Problems in Binding a Charged Helical Face: An Antibody Fv against CHMP3

One leucine stands out on this target: an oily side chain on a helix crowded with lysines, arginines and glutamates. How might an antibody use such a patch while satisfying the charges around it? The target is charged multivesicular body protein 3 (CHMP3), from Euteleostomi, a subunit of the membrane-remodelling ESCRT-III machinery.

Target sequence: MRVIDRQIRDIQREEEKVKRSIKDAAKKGQKDVCVILAKEMIQSKRAVSKLYASKAQMNSVLLSMKNQLAVLRVAGSLQKSTEVMKAMQNLVKVPEIQATMRELSKR

The leucine is Leu37, with Val33 and Ile36 close by in sequence and Glu14, Lys17, Lys39 and Glu40 among the charged residues of the site. The binder is an Fv, a heavy and a light variable domain.

Starting design: VH: EVQLQQSGPELVKPGASVKMSCKASGYTFTNFYMHWVKQKPGQGLEWIGYIDPDDGDTKYNEKFKGKATLTSDKSSSTAYMELSSLASEDSAVYYCARELYRVGFNYWGQGTLVTVSA VL: NIMMTQSPSSLAVSAGEKVTMSCKSSQSLYDWLRDQNFLAWYQQKPGQSPKLLIYWASNRLSGVPDRFTGSGSGTDFTLTISSVQAEDLAVYYCHQLYSGHTFGGGTKLEIK

Predicted structure:
């Protein structure tokens, strides 16, 4: 969770530089630079959106695990480790979560 | 019109230090990272590091940590690189280059020739 | 710590011929967040500073002739010059911007 938040902040900081650079390039009539920076801005917005979606998916997985643990504790010894592991395995197999976890682990 | 004007050639002795400059014009200096690249005669390009002129943050190629020091001066729109403890392998042309965010280095200085001679 | 390998190290062709040169990275340069390969190509003519030609593996910078085409993804990239001109005499470098910065060793193009 903190790794995703840091990536979002870093991208947004870079976005502010890009915004200023677009304005500066436009004032100086540098159309080609403006086009390239606009494309970069679109990629940056998509990256932030993907990271927010991944954060929401991870929060949903964490809530589901907490709910499964609460159910298992109320039900007593209904295979706490087995049912939790099965639930976690199923949730971790979601393709978007797997892709996010791979990219985050590269850091 | 974007220009990166580098300081003139340097002839230095082993063990000395040299500080070269890269003066930027035609754009807002603090909006772009400034990179430094080494090229030995007849050889390829080697990335040294960058500075963010906005806040002075730097990042170095591990090979050049302790060798190169990057600074900048917002008021003069000038980036600087200092090379320390010079040896013969430091003889090269050194370029400054402006990064266009994850696109590439779209403007380069003319290069500063450093020659280390006993 | 991404290594970049260019091949061939040099080649010579006649004007009008097609040239293909290779750049390979030790790790994928594809960023799933930005859906982009962060690979650039530069031309360095004798006595000159490098000049950016291609960005994001296949996009020509404005003013770069149509005969220059970048292609590839992941770890394997190619620069193609469809009909070489005399002024294309240069060393060509690839450059990864995915993680840190690394240049390839260059490909020297000579015109017979």
């Amino acid at each position: 969770m903190r790794v995703i938040d840091r990536q979002i902040r870093d991208i947004q900081r870079e976005e502010e530089k890009v915004k200023r650079s677009i304005k500066d390039a436009a004032k100086k009539g540098q159309k080609d630079v403006c086009v390239i920076l606009a494309k970069e801005m679109i990629q940056s917005k998509r990256a932030v959106s993907k990271l927010y979606a991944s954060k929401a998916q991870m929060n949903s997985v964490l809530l589901s695990m907490k709910n499964q643990l609460a159910v298992l504790r109320v039900a007593g010894s209904l295979q706490k480790s087995t049912e939790v592991m099965k639930a976690m395995q199923n949730l971790v197999k979601v393709p978007e979560i797997q892709a996010t976890m791979r990219e985050l682990s590269k850091r | 019109e974007v220009q990166l004007q580098q300081s003139g050639p340097e002839l230095v002795k082993p063990g000395a230090s040299v500080k070269m400059s890269c003066k930027a014009s035609g754009y807002t200096f603090t909006n772009f990272y400034m990179h430094w690249v080494k090229q030995k005669p007849g050889q390829g390009l080697e990335w040294i590091g960058y500075i963010d002129p906005d806040d002075g943050d730097t990042k170095y190629n591990e090979k050049f940590k302790g060798k190169a020091t990057l600074t900048s001066d917002k008021s003069s729109s000038t980036a600087y690189m200092e090379l320390s403890s010079l040896a013969s392998e430091d003889s090269a042309v050194y370029y400054c280059a402006r990064e266009l965010y994850r696109v590439g280095f779209n403007y380069w200085g003319q290069g500063t020739l450093v020659t280390v001679s006993a | 710590n991404i290594m970049m390998t260019q091949s061939p190290s040099s080649l010579a062709v006649s004007a009008g011929e097609k040239v293909t040169m290779s750049c390979k990275s030790s790790q994928s340069l594809y960023d799933w967040l930005r859906d982009q390969n962060f690979l650039a190509w530069y031309q360095q003519k004798p006595g000159q500073s490098p000049k950016l030609l291609i960005y994001w593996a296949s996009n020509r910078l404005s003013g770069v002739p149509d005969r220059f085409t970048g292609s590839g993804s992941g770890t394997d990239f190619t620069l193609t010059i469809s009909s070489v001109q005399a002024e294309d005499l240069a060393v060509y470098y690839c450059h990864q911007l995915y993680s840190g910065h690394t240049f390839g060793g260059g490909t020297k193009l000579e015109i017979k």

Numbering runs sequentially along each chain. Binder residues are always marked heavy or light; all others belong to the target. Every structure and every verdict on binding here is computed from modelled complexes, not measured. Each variant is compared with the incumbent, the best design so far, which at first is the starting design.

1. What happens when heavy F32L, in CDR-H1, is combined with light S99N, in CDR-L3? The model finds no reliable placement for the starting design, so the old contacts cannot be named.
Result: Predicted binding is improved, and both edits are carried forward. Heavy Leu32 only grazes Ser21, and light Asn99 has no lasting contact with the target. These contacts do not explain the gain, and the two edits cannot be separated.

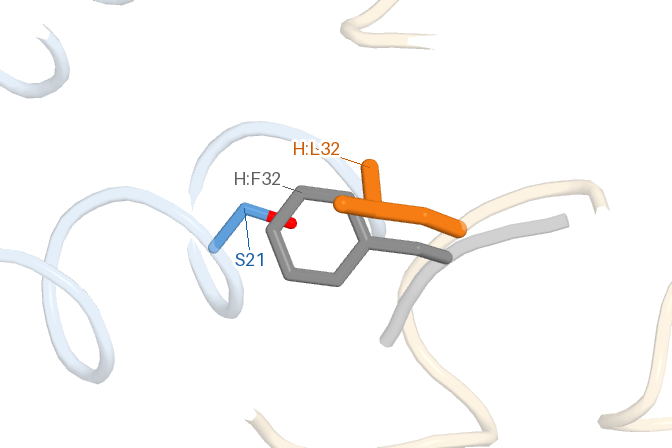
Heavy F32L near target Ser21, with the old side chain in gray, the new one in orange and the target in blue. These views use one predicted model apiece and draw its polar contacts as dashes; the discussion ignores those that don't recur across predictions.

2. Heavy Asn31, also in CDR-H1, lies against Arg20. What does N31L do, made alone?
Result: The variant outperforms the incumbent in silico and replaces it. Heavy Leu31 now covers Arg20, Ser21 and Asp24. Nearby, heavy Asp54 gives up a salt bridge with Arg20 and rests on Lys17 instead. Leucine's nonpolar surface probably suits this broader packing better than a polar asparagine does.

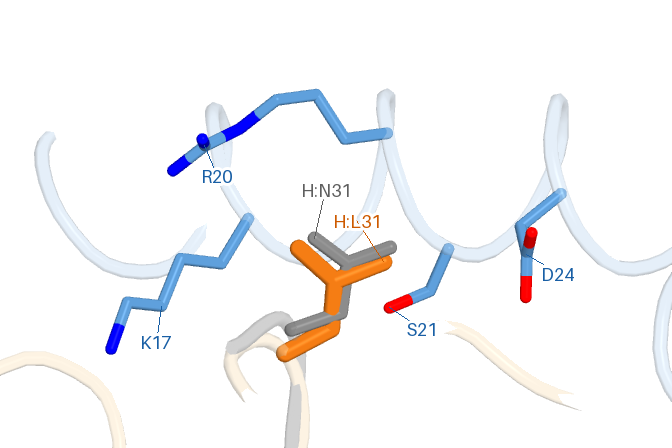
Heavy N31L with target Lys17, Arg20, Ser21 and Asp24.

3. Two arginines face target acids: heavy Arg102 in CDR-H3 forms salt bridges with Glu14 and Glu40, and light Arg34 in CDR-L1 forms one with Glu14. What follows from heavy R102K plus light R34I?
Result: Predicted binding is greatly reduced, and the incumbent stays. The model no longer settles on a trustworthy pose, so no new contacts can be read. Isoleucine cannot replace arginine's positive charge, which may matter beside Glu14, but the lysine edit could share the blame.

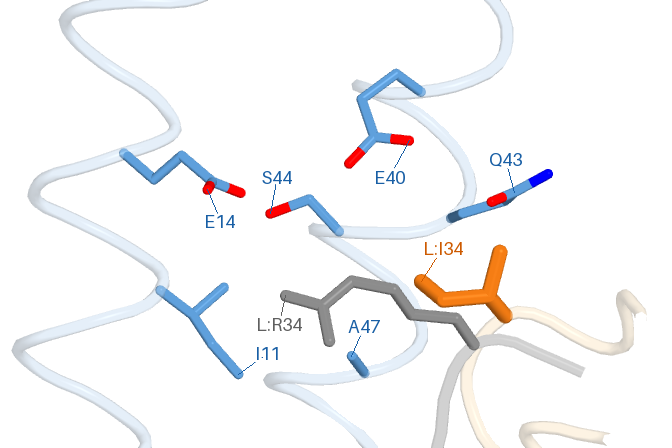
Light R34I laid onto the earlier design's pose, with target Ile11, Glu14, Glu40, Gln43, Ser44 and Ala47.

4. Can three bulky contacts be reshaped at once? Heavy Leu31 covers Arg20, Ser21 and Asp24; light Trp56 in CDR-L2 lies on Lys39 and Gln43; light Tyr98 in CDR-L3 lies on Lys106. The edits are heavy L31F, light W56M and light Y98W.
Result: The variant underperforms badly in silico and is dropped. Again no dependable pose emerges, so the contacts cannot show which edit does the harm.

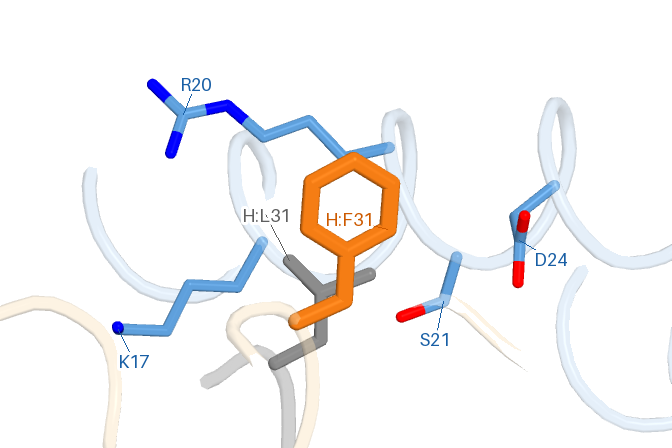
Heavy L31F with target Lys17, Arg20, Ser21 and Asp24.

5. Heavy Asp54 in CDR-H2 packs against Lys17 and forms a salt bridge with it. Does the longer acid, D54E, change matters?
Result: Predicted binding is unchanged, and the incumbent keeps its aspartate. Heavy Glu54 forms salt bridges with both Lys17 and Arg20. Both side chains are negatively charged, which probably explains why either is tolerated.

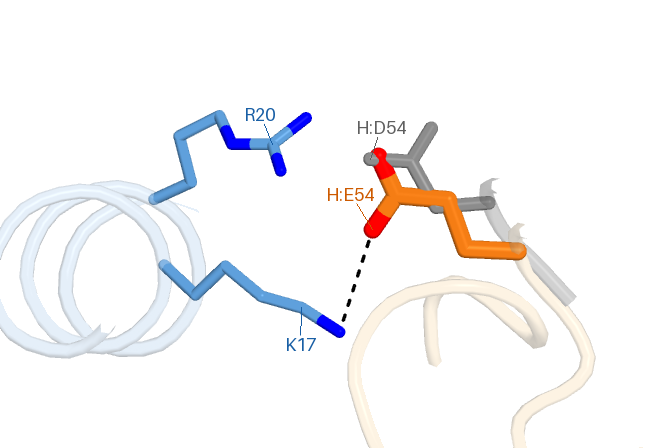
Heavy D54E with target Lys17 and Arg20.

6. Heavy Leu32 grazes Ser21, while light Asp31 in CDR-L1 sits near Glu103, negative beside negative. What do heavy L32Y and light D31S do together?
Result: Predicted binding is again level with the incumbent, which stays. Heavy Tyr32 packs on Ser21, and light Ser31 hydrogen-bonds to Glu103. The backbones of light Ser28 and Tyr30 gain hydrogen bonds to Arg102, and light Leu33 packs on Glu103. However, heavy Leu100 leaves Val33, heavy Tyr101 loses its hydrogen bond to the Lys17 backbone, and the light Leu33 backbone loses its bond to Lys50. Gains and losses may simply offset.

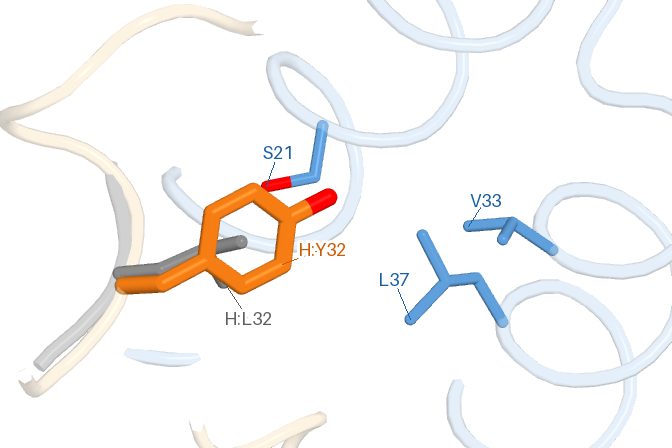
Heavy L32Y with target Ser21, Val33 and Leu37.

7. Heavy Tyr101 in CDR-H3 packs on Glu14, Lys17, Val18, Ser21, Leu37 and Glu40, and hydrogen-bonds to Ser21 and the Lys17 backbone. Light Trp32 in CDR-L1 packs on Lys50, Glu96, Ala99 and Glu103, with a backbone hydrogen bond to Lys50. Light Tyr98 lies on Lys106. What if they become heavy Y101R, light W32L and light Y98L?
Result: Predicted binding is reduced, and the incumbent stands. Heavy Arg101 gains a salt bridge with Glu14 but packs only on Glu14 and Val18. Light Leu32 keeps its backbone bond yet packs only on Ala99, and light Leu98 holds nothing steadily. Light Arg34 and Gln36 do gain packing on Gln43, and light Trp56 on Glu40. The lost aromatic surface is a likely cause, though the three edits are not separated.

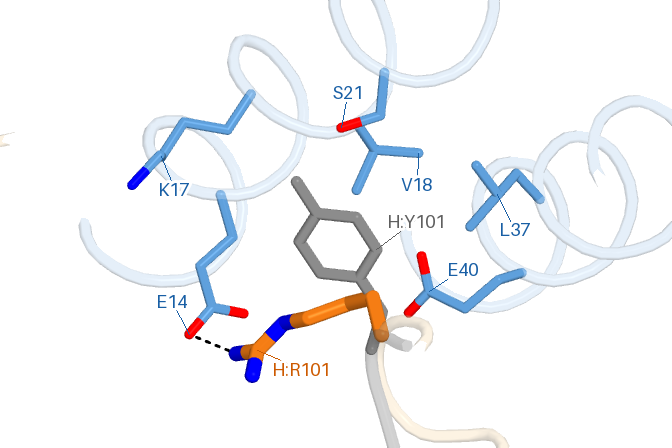
Heavy Y101R with target Glu14, Lys17, Val18, Ser21, Leu37 and Glu40.

8. Light Gln36 in CDR-L1 lightly touches Gln43. Is a charged replacement, Q36R, useful here?
Result: The variant underperforms in silico and is not kept. Light Arg36 packs on Gln43, hydrogen-bonds to the Lys39 backbone and forms a salt bridge with Glu40. Meanwhile heavy Asp54 loses its contacts with Lys17, and heavy Tyr101 its packing on Glu40. The new contacts perhaps do not repay those losses.

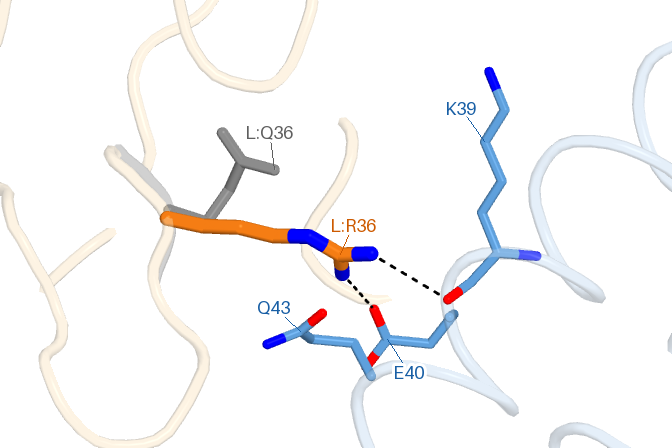
Light Q36R with target Lys39, Glu40 and Gln43.

9. Heavy Leu100 in CDR-H3 packs on Val33 and Leu37, beside the many contacts of heavy Tyr101; light Ser62 in CDR-L2 packs on Asp32. What do heavy L100G, heavy Y101H and light S62G do?
Result: Predicted binding falls sharply, and the incumbent remains. No credible pose is left to inspect. Glycine has no side chain to cover the oily patch, a plausible contributor, but the edits come as a group.

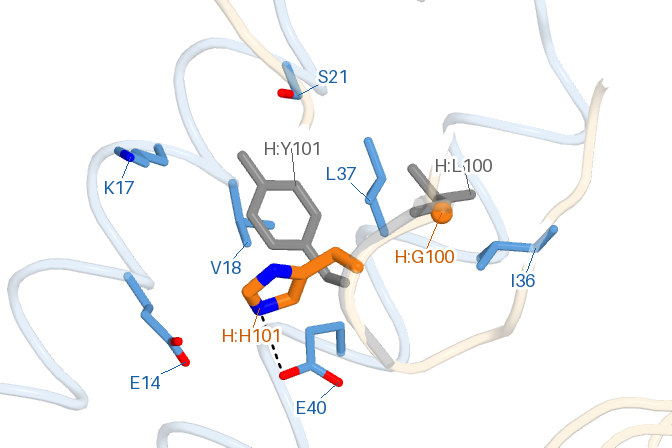
Heavy L100G and Y101H with target Glu14, Lys17, Val18, Ser21, Ile36, Leu37 and Glu40.

10. Return to heavy L32Y and light D31S, and add heavy E99Q. Heavy Leu32 still grazes Ser21, light Asp31 still sits near Glu103, and heavy Glu99 in CDR-H3 has no steady target contact. Does the trio differ from the pair?
Result: Predicted binding is improved, and all three edits enter the incumbent. Heavy Tyr32 packs on Ser21, light Ser31 grazes Glu103, and heavy Gln99 still touches nothing steadily. Light Trp32 gains a backbone hydrogen bond to Glu103, light Arg34 packs on Ser44 and light Gln36 on Gln43. Heavy Leu100 loses Val33, heavy Tyr101 its packing on Lys17, and light Leu33 its backbone bond to Lys50. Since the pair alone leaves binding level, E99Q appears to tip the balance in this setting, though its own contacts do not say how.

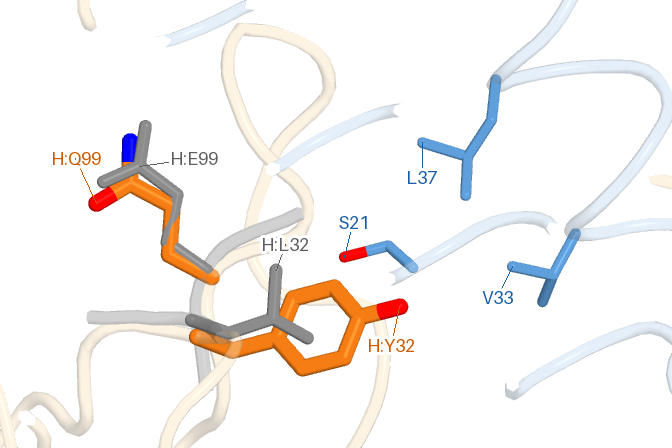
Heavy L32Y and E99Q with target Ser21, Val33 and Leu37.

11. In CDR-H1, heavy Leu31 covers Arg20, Ser21 and Asp24, and heavy Tyr32 packs on Ser21. What do L31N and Y32F do together?
Result: Predicted binding is greatly reduced, and the incumbent stays. Heavy Asn31 hydrogen-bonds to Ser21 but loses the packing, while heavy Phe32 still packs on Ser21. Backbone hydrogen bonds from heavy Gly26 to Gln30 and heavy Thr28 to Asp24 vanish, as does light Tyr55's bond to Lys39. Loss of leucine's nonpolar cover is a likely factor, but the pair is not split.

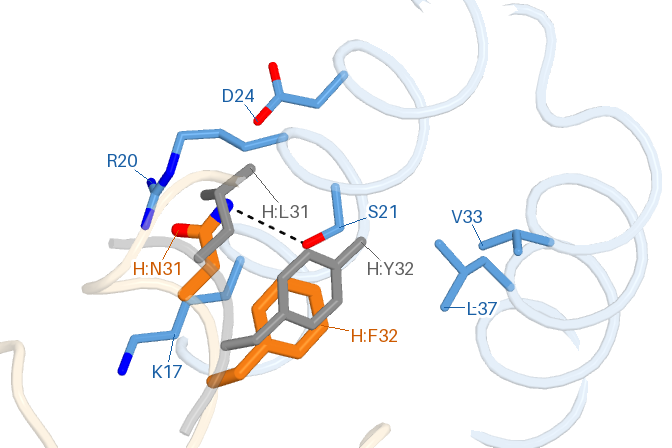
Heavy L31N and Y32F with target Lys17, Arg20, Ser21, Asp24, Val33 and Leu37.

12. Three aromatics are in play. Heavy Tyr101 packs on Glu14, Val18, Ser21, Leu37 and Glu40, with hydrogen bonds to Ser21 and the Lys17 backbone. Light Trp32 packs on Lys50, Ala99, Thr100 and Glu103, with backbone bonds to Lys50 and Glu103. Light Trp56 lies on Lys39 and Gln43. Can heavy Y101N, light W32H and light W56I replace them?
Result: The variant falls far behind the incumbent in silico and is discarded. Heavy Asn101 makes only faint contacts, light His32 packs on Glu103 alone while keeping both backbone bonds, and light Ile56 grazes Glu40. Light Leu33 gains contacts with Lys50, but heavy Arg102 and light Arg34 lose salt bridges with Glu40, and light Arg34 leaves Ser44. Smaller side chains probably cover too little surface; which matters most is unresolved.

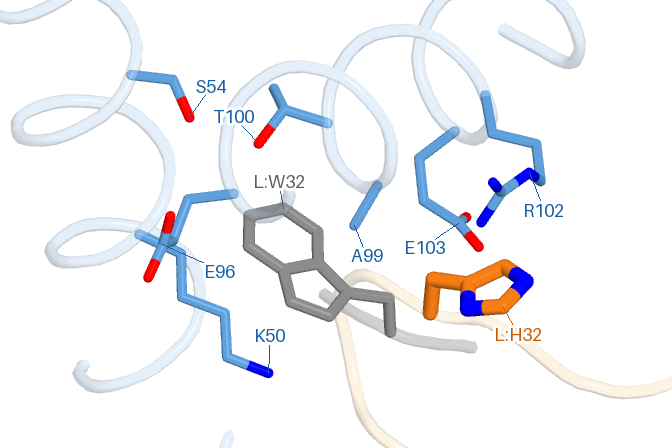
Light W32H with target Lys50, Ser54, Glu96, Ala99, Thr100, Arg102 and Glu103.

13. Heavy Gly26 in CDR-H1 makes a backbone hydrogen bond to Gln30. Light Leu33 in CDR-L1 packs on Ala47, Leu51 and Glu103. Light Tyr55, in the framework, packs on Ile36 and hydrogen-bonds to Lys39. What do heavy G26Y, light L33Y and light Y55V bring?
Result: Predicted binding drops by a large margin, and the incumbent holds. Heavy Tyr26 keeps its backbone bond. Light Tyr33 reaches further, packing on Gln7, Ile11, Ala47, Lys50, Leu51, Glu103 and Leu104 and hydrogen-bonding to Gln7. Heavy Tyr101 gains Lys17, and light Trp56 gains Ile36. Light Val55, however, barely meets Ile36 and, lacking a polar group, cannot hold Lys39. Heavy Leu100 also leaves Ile36, heavy Arg102 loses Glu40, and light Trp32 leaves Thr100. More contacts at one position evidently do not guarantee a better prediction.

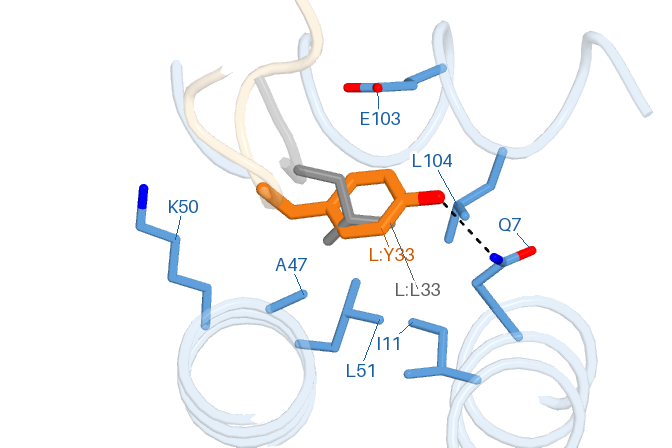
Light L33Y with target Gln7, Ile11, Ala47, Lys50, Leu51, Glu103 and Leu104.

14. In the present incumbent, heavy Asp54 only brushes Lys17. Does D54E matter more in this setting?
Result: No change is predicted, and aspartate stays. Heavy Glu54 again forms salt bridges with Lys17 and Arg20. As before, the acidic charge is preserved, and the added bridges bring no computed advantage.

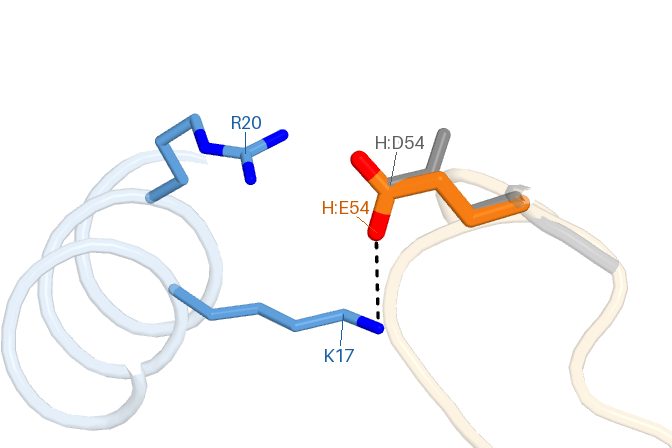
Heavy D54E with target Lys17 and Arg20.

15. Heavy Tyr27 in CDR-H1 grazes Asp24 and Lys28, while heavy Arg102 forms salt bridges with Glu14 and Glu40. What do Y27W and R102H do together?
Result: The variant outperforms the incumbent in silico, and both edits are carried forward. Heavy Trp27 grazes the same two residues. Heavy His102 gives up Glu14 but packs on Glu40 and hydrogen-bonds to it through both side chain and backbone. Heavy Tyr101 regains packing on Lys17, and light Arg34 hydrogen-bonds to the Glu40 backbone and packs on Gln43. Histidine's polar ring plausibly suits Glu40, though the pair is not separated.

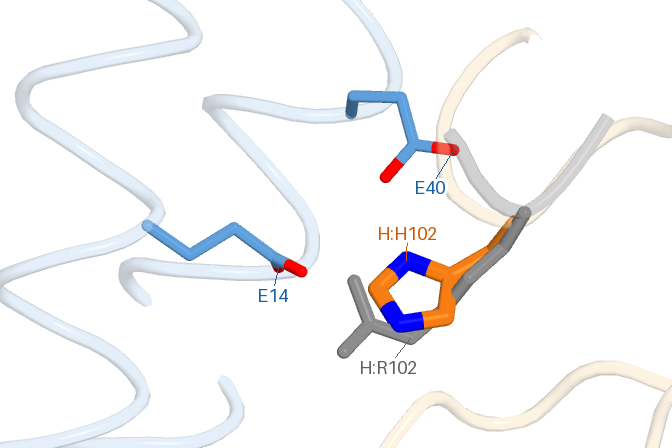
Heavy R102H with target Glu14 and Glu40.

16. Heavy Leu31 covers Arg20, Ser21 and Asp24; heavy Tyr101 again packs on Glu14, Lys17, Val18, Ser21, Leu37 and Glu40, with hydrogen bonds to Ser21 and the Lys17 backbone. What do L31F and Y101H do?
Result: Predicted binding is greatly reduced, and the incumbent stays. Heavy Phe31 loses Ser21. Heavy His101 keeps its hydrogen bond to Ser21 but loses Glu14, Glu40 and the Lys17 backbone bond. Heavy Thr30, Asp52 and Asp54 also lose contacts with Lys17, while heavy Val103 gains Ile36. The weakened hold on Lys17 may contribute, but neither edit can be blamed alone.

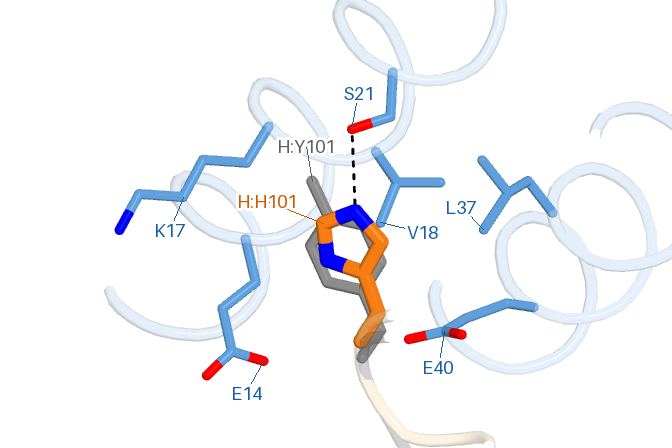
Heavy Y101H with target Glu14, Lys17, Val18, Ser21, Leu37 and Glu40.

The best design overall is the variant from problem 15. Its predicted binding is far better than the starting design's, and its modelled interface is confident.

Final design: VH: EVQLQQSGPELVKPGASVKMSCKASGWTFTLYYMHWVKQKPGQGLEWIGYIDPDDGDTKYNEKFKGKATLTSDKSSSTAYMELSSLASEDSAVYYCARQLYHVGFNYWGQGTLVTVSA VL: NIMMTQSPSSLAVSAGEKVTMSCKSSQSLYSWLRDQNFLAWYQQKPGQSPKLLIYWASNRLSGVPDRFTGSGSGTDFTLTISSVQAEDLAVYYCHQLYNGHTFGGGTKLEIK

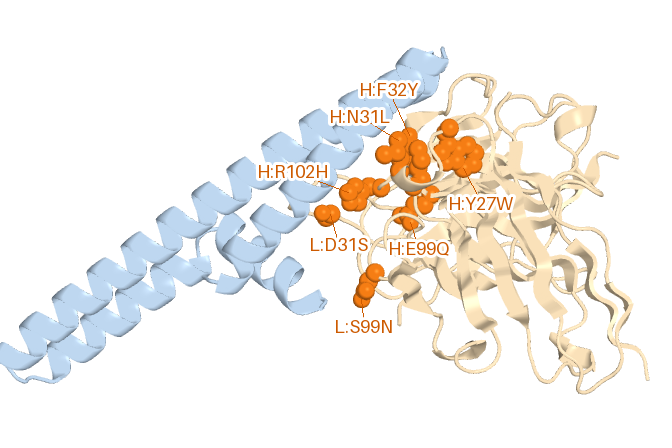
The whole final complex, with the target in pale blue, the binder in pale orange and the side chains that differ from the start as orange spheres.

What does this target want from a binder? The predictions favor a heavy chain that combines nonpolar cover with acids. Leucine at heavy 31 is the clearest case: it beats asparagine when tested alone, while phenylalanine appears only in groups that fail. Heavy Tyr101 spans Leu37 and its charged neighbours, and every group that replaces it, with arginine, histidine or asparagine, does worse. Heavy Leu100 adds cover on Ile36 and Leu37. At heavy 54 an acid suits Lys17, and aspartate and glutamate score alike.

Around Glu40, the predictions favor histidine at heavy 102 and arginine at light 34, with the caution that neither was tested alone. On the light chain, Trp32, Leu33, Tyr55, Trp56 and Tyr98 supply broad contacts, and groups that alter them do worse, though no single one is proven essential. Light Ser31 removes a negative charge beside Glu103, but its separate value is unknown.

What to avoid is arginine at light 36, which does worse on its own despite its new contacts. Trimming several large contact residues at once also looks unwise. A new salt bridge or a longer contact list is not, by itself, a reason to expect tighter binding.